Designing a minibinder against glutamate 5-kinase

This site on glutamate 5-kinase from Acinetobacter sp. Ver3 mixes greasy leucine and isoleucine side chains with charged lysines and aspartates, spread over helix, strands and loops. A binder has to cover the nonpolar surface while leaving the charges either a partner or access to water.

The target sequence is: MKNKIQSKLAKALDSKLIDATHPFSCTRIISSGRWNPIAGQYENQETETYTGRGILFGNYLKDLSKPSDYLVDDCKSIVLQNEVTAEPKIGDVWGTPKGDFRVINVSPDAADATWLVQIRKVTV

The starting binder, 70 residues long, is: SEEREEYEKLVKAFKVFLEILVEEVKENPKDKEAVDAIKAFMDRLLKFFSDILDSAEAESIYNSFMRRVQ

A model of the two together, with the target as the first chain:
Amino acid sequence: MKNKIQSKLAKALDSKLIDATHPFSCTRIISSGRWNPIAGQYENQETETYTGRGILFGNYLKDLSKPSDYLVDDCKSIVLQNEVTAEPKIGDVWGTPKGDFRVINVSPDAADATWLVQIRKVTV
Amino acid sequence: SEEREEYEKLVKAFKVFLEILVEEVKENPKDKEAVDAIKAFMDRLLKFFSDILDSAEAESIYNSFMRRVQ
Repeated sequence: MKNKIQSKLAKALDSKLIDATHPFSCTRIISSGRWNPIAGQYENQETETYTGRGILFGNYLKDLSKPSDYLVDDCKSIVLQNEVTAEPKIGDVWGTPKGDFRVINVSPDAADATWLVQIRKVTV
Repeated sequence: SEEREEYEKLVKAFKVFLEILVEEVKENPKDKEAVDAIKAFMDRLLKFFSDILDSAEAESIYNSFMRRVQ
């Protein structure tokens, strides 16, 4: 059931929904070594990289009640679980065609086929 | 307009997701656990899209698809 739903959704993202589908990538810091104040960076930083795609840019309507952690430029995103090579986590930064967005919230759907995500444009 | 075009892409996405879910129910109507999970996913999609689409429009779309899985 889950695999059939994911396969059909992936086909739709390649066809009927291609104009609404966007790729993203994330490099997550797993651990950092000591802070080096001279270099202004951490030593021995370890990272994990994952990619995916989905419907990324659902803008919230201005007149609706919103989650408690919400900004006007936040977006709602739907991405396929089997196309994302790691579970998205709060704080991850997604590189997208429209710039960088931070993951604010993430949850699975009831069929465990997609991640339902709130993202926020990174400024500065 | 660009804003209207983006809105219509979201409406289309909602309908395509619902169509796929309805067809999956019709292919496996006797699998109660799967049918219940798919209906819950349709409910979750309604809540999700109600924040980014007009709520009355989202509910109208949802009702037309849910009727097909009664």

All structures and outcomes here come from computation, and none from experiment. Each change is made in the binder, on the best design so far, and is judged against that design.

Ala13Leu makes the modelled interaction much weaker. The alanine, in the binder's first helix, rests against target Leu17, whereas with leucine the binder cannot be placed reliably. The larger side chain may not fit the space.

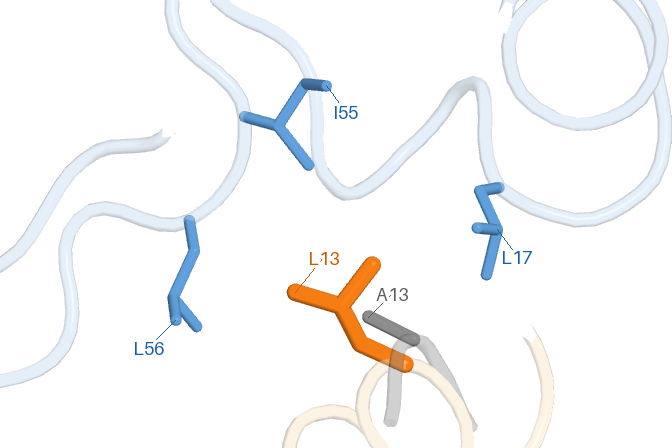
Ala13Leu beside target Leu17, Ile55 and Leu56, with the old side chain gray, the new one orange and target residues blue. Dashes in these pictures mark polar contacts in a single prediction; the discussion ignores those that don't recur across predictions.

With Lys12Trp, also in the first helix, the modelled interaction gets weaker. Both residues lie against target Lys16 and hydrogen-bond to its backbone, so the contacts do not explain the loss.

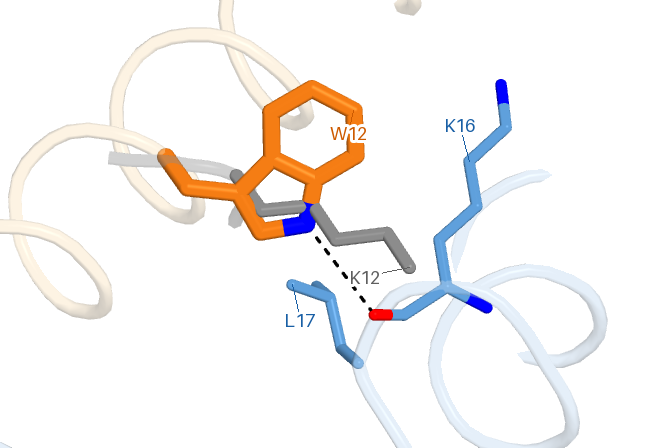
Lys12Trp with target Lys16 and Leu17.

Phe41Ile, in the second helix, weakens the modelled interaction greatly. The ring lies on target Asp109 and Ala111, while isoleucine meets Ala113 of the same loop. Some contacts form elsewhere, but binder Phe17 loses target Ile78, and binder Leu21 and Glu24 lose target Ile5. Replacing a flat ring with a branched chain seems to disturb the first helix's packing too.

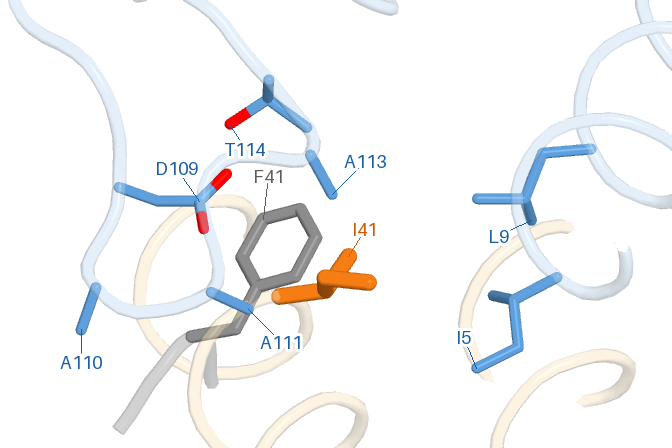
Phe41Ile with target Ile5, Asp109, Ala111 and Ala113.

Phe17Asp leaves the modelled interaction far weaker. Phenylalanine reaches from the first helix to target Leu9, Leu17 and Ile78, and the aspartate design has no dependable bound arrangement. Burying a carboxylate among these nonpolar groups probably costs it its water with nothing in return.

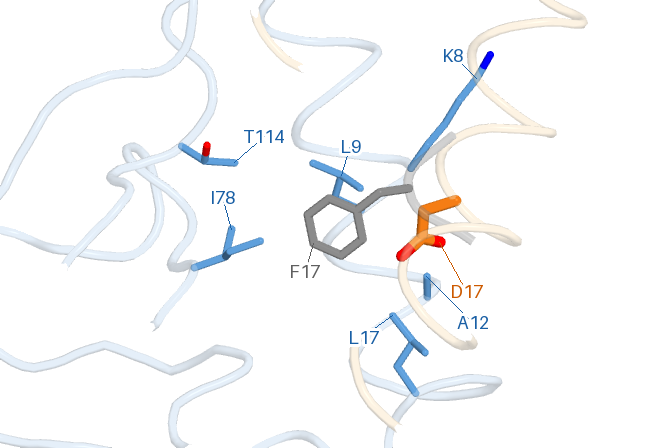
Phe17Asp laid onto the earlier design's pose, with target Leu9, Leu17 and Ile78.

Asp54Pro makes the modelled interaction stronger and is carried forward. The aspartate, in a binder loop, only grazes target Leu61, and proline has no lasting contact. The benefit may be indirect, from a stiffer loop or the removal of a charge.

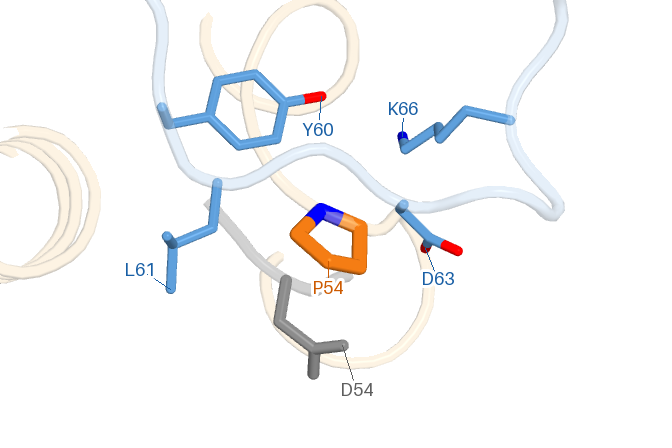
Asp54Pro with target Tyr60, Leu61, Asp63 and Lys66.

With Ala13Phe, the modelled interaction becomes much weaker. Alanine now touches target Leu17 and Phe57, and the ring reaches target Leu17, Ile55, Leu56 and Ile78. Meanwhile binder Phe17 loses target Leu17 and Ile55, which suggests that the new ring wins its contacts by crowding a neighbour.

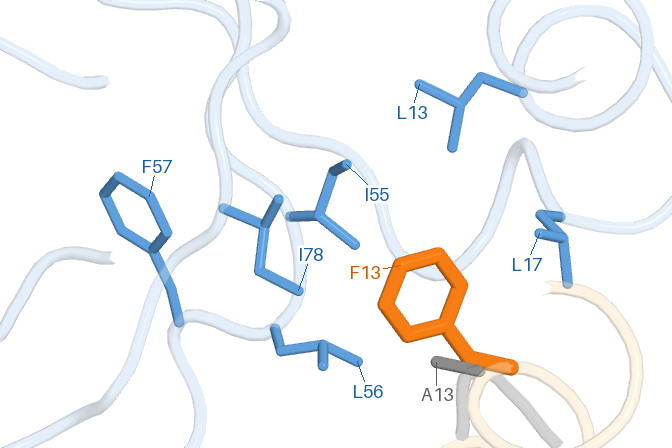
Ala13Phe with target Leu17, Ile55, Leu56, Phe57 and Ile78.

Leu53Ile leaves the modelled interaction about the same and is not kept. Leucine in this loop has no regular partner on the target, and isoleucine only brushes target Leu61 and Leu64, apparently too lightly to matter.

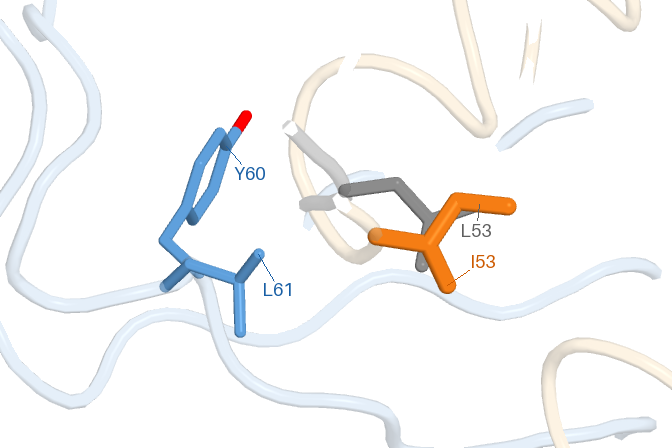
Leu53Ile near target Tyr60 and Leu61.

Tyr7Phe gives a weaker modelled interaction. Tyrosine, early in the first helix, lies against target Tyr60 and Leu61, and phenylalanine keeps only Leu61. The two differ by a hydroxyl, so polarity may be useful at this position.

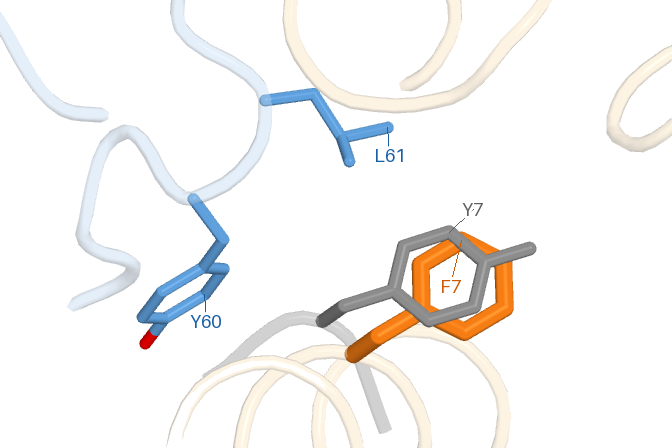
Tyr7Phe with target Tyr60 and Leu61.

After Leu10Phe, the modelled interaction is essentially unchanged, and leucine stays. This first-helix position trades target Phe57 for Leu56 and Gly58. Binder Asp51 gains a backbone hydrogen bond with target Leu61 and binder Ile52 reaches target Gly58, but binder Phe49 loses target Ile78. The gains and losses may cancel.

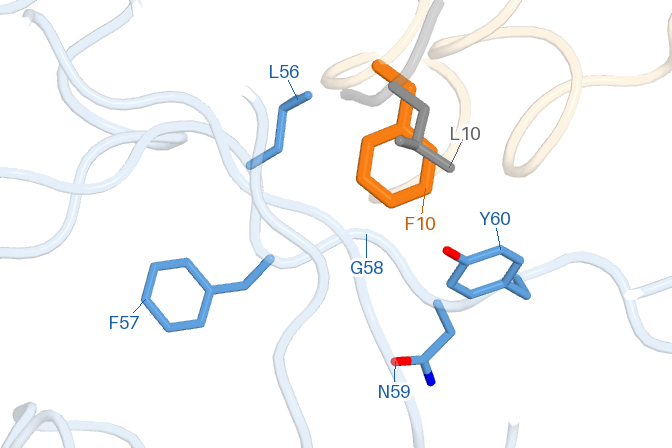
Leu10Phe with target Leu56, Phe57 and Gly58.

Ile52Leu makes little difference to the modelled interaction and is set aside. At this end of the second helix, both isomers touch target Phe57 and Lys76. Leucine gives up target Tyr60 at no evident cost.

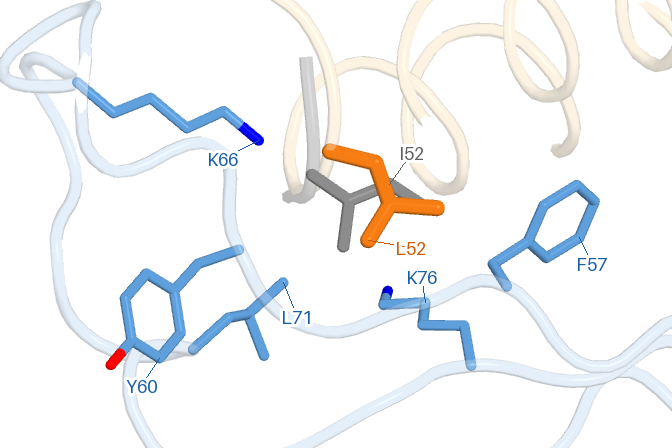
Ile52Leu with target Phe57, Tyr60 and Lys76.

With Tyr7Arg, the modelled interaction holds roughly level, and tyrosine is retained. Arginine keeps neither target Tyr60 nor Leu61, so the lost Tyr60 contact alone cannot explain the phenylalanine result. A preference for a side chain with a polar end would fit both.

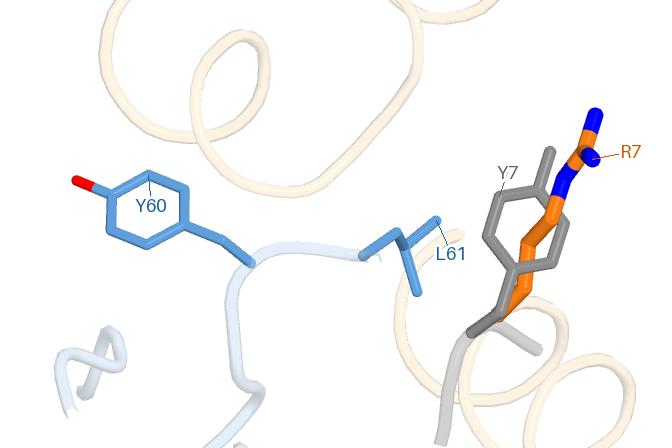
Tyr7Arg near target Tyr60 and Leu61.

Arg4Asn has no clear effect on the modelled interaction and is not adopted. Neither residue, near the start of the first helix, engages the target consistently.

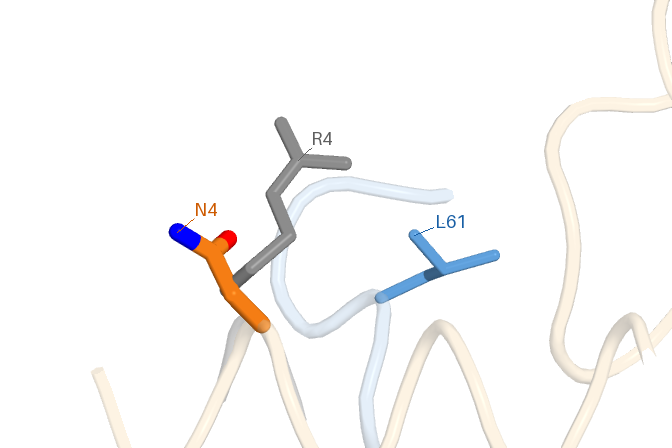
Arg4Asn with target Leu61.

Ala13Val strengthens the modelled interaction and joins Asp54Pro in the best design so far. Valine sits on target Leu56, where alanine meets target Leu17 and Phe57. Binder Lys9 gains a hydrogen bond to the backbone of target Asp19, and binder Asp51 pairs backbone to backbone with target Leu61. Target Leu17 gains binder Lys12 and loses binder Phe17. Valine plausibly fills a small space that leucine and phenylalanine overfill.

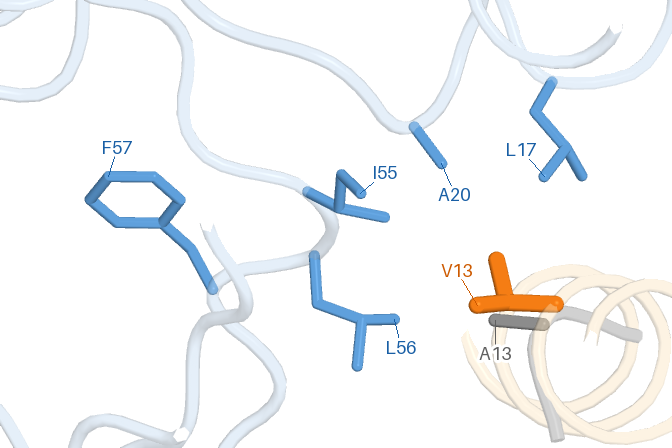
Ala13Val with target Leu17, Leu56 and Phe57.

Under Ile38Leu, in the second helix, the modelled interaction weakens. Leucine keeps isoleucine's contact with target Met1 and adds Ile5, and other contacts appear elsewhere. However, binder Lys9 lets go of target Asp19 and Ala20, hydrogen bond included, and that distant loss may outweigh the gains.

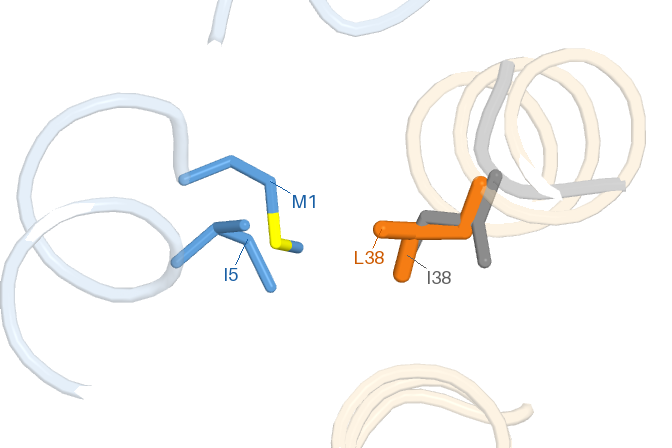
Ile38Leu with target Met1 and Ile5.

Ile52Leu, now alongside binder Val13, again leaves the modelled interaction much as it is and is dropped. Here isoleucine touches target Gly58, Asn59 and Lys76, and leucine only Lys76. Packing against the lysine, common to both comparisons, may be enough.

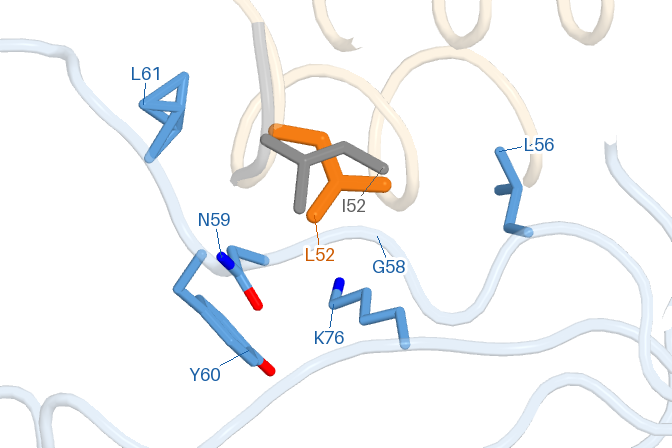
Ile52Leu with target Gly58, Asn59 and Lys76.

Phe41Met yields a weaker modelled interaction. Both side chains touch target Asp109. Binder Val13 and Phe17 gain target Leu17, while binder Lys9 loses target Ala20. These shifts offer no clear cause, though a flexible chain may support the target loop less well than a rigid ring.

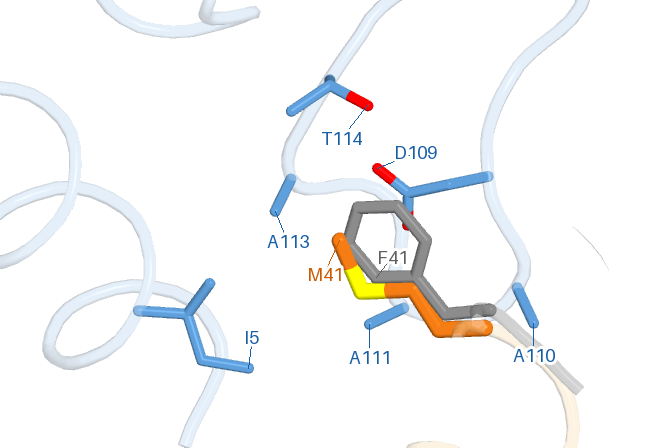
Phe41Met with target Asp109, Ala111 and Thr114.

With Arg44Tyr, in the second helix, the modelled interaction loses strength. Arginine lies along target Leu116 and hydrogen-bonds to target Ser107. Tyrosine keeps Leu116 and adds target Asp109 and Ala110, but the extra packing apparently cannot replace the hydrogen bond or the positive charge.

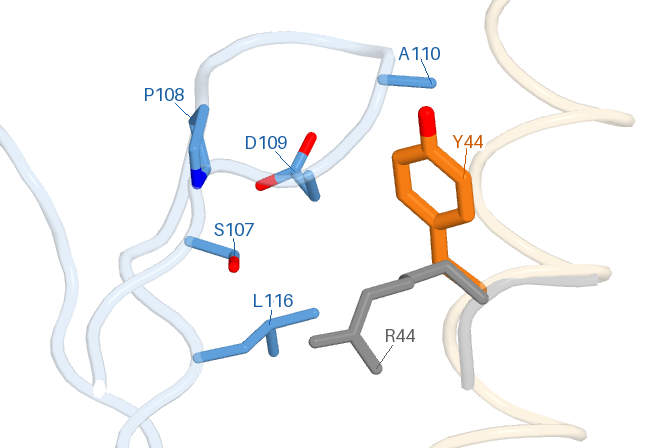
Arg44Tyr with target Ser107, Asp109, Ala110 and Leu116.

Leu21Phe weakens the modelled interaction. Either side chain rests on target Ile5. Binder Lys12 gains a salt bridge to target Asp19 and binder Phe41 adds target Ala111 and Thr114, but binder Val16 loses target Lys16. The bulkier ring may shift how the first helix sits.

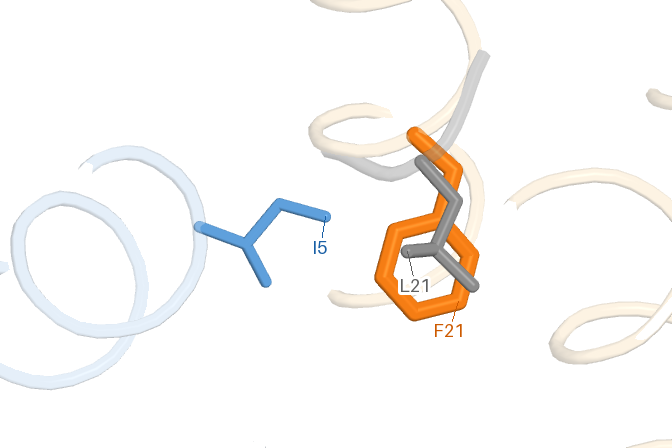
Leu21Phe with target Ile5.

With Phe41Tyr, the modelled interaction comes out weaker. Tyrosine keeps target Asp109 and adds a hydrogen bond to target Thr114. The first helix finds some new partners, but binder Leu10 and Val13 leave target Leu56, and binder Val16 leaves target Lys16. Accommodating the hydroxyl may cost more than its bond returns.

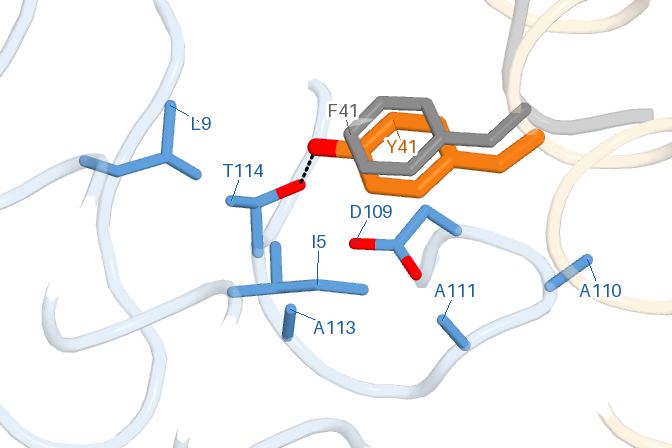
Phe41Tyr with target Asp109 and Thr114.

The best design overall carries Ala13Val and Asp54Pro, and its modelled interaction is much stronger than that of the starting binder. Its sequence is: SEEREEYEKLVKVFKVFLEILVEEVKENPKDKEAVDAIKAFMDRLLKFFSDILPSAEAESIYNSFMRRVQ

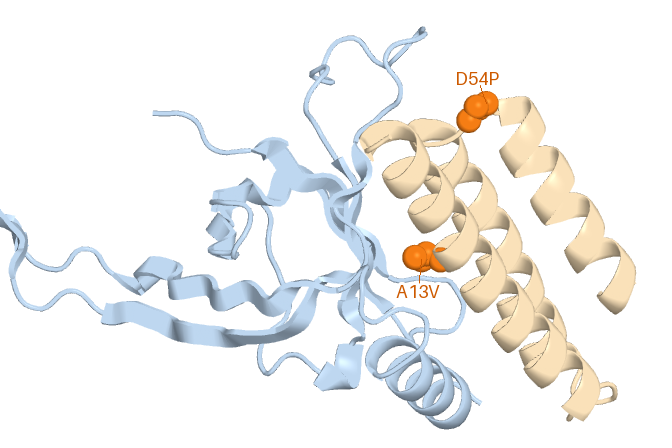
The whole final complex, with the target pale blue, the binder pale orange and the changed side chains, Val13 and Pro54, as orange spheres.

The predictions favor a nonpolar face across two helices, bordered by polar contacts. On the first helix, binder Phe17 covers target Leu9, Ile55 and Ile78, and a compact valine at position 13 meets target Leu56. Binder Val16, Ile20 and Leu21 extend this face. On the second helix, they favor plain phenylalanine at 41 against target Asp109, isoleucine at 38, and arginine at 44 to reach target Ser107. Binder Phe48 lies on target Ile78 and Leu116, and binder Glu24, Glu27 and Asp51 pair with target lysines, though no change tests these four.

Elsewhere on the binder, the predictions favor proline at 54, lysine at 12 and a polar-tipped side chain at 7, and they tolerate the changes tried at 4, 10, 52 and 53. They argue against aspartate at 17, leucine or phenylalanine at 13, aromatic replacements at 12, 21 and 44, and every alternative tried at 41. Fit appears to matter more than added contact, since several changes that touch more of the target weaken the modelled interaction.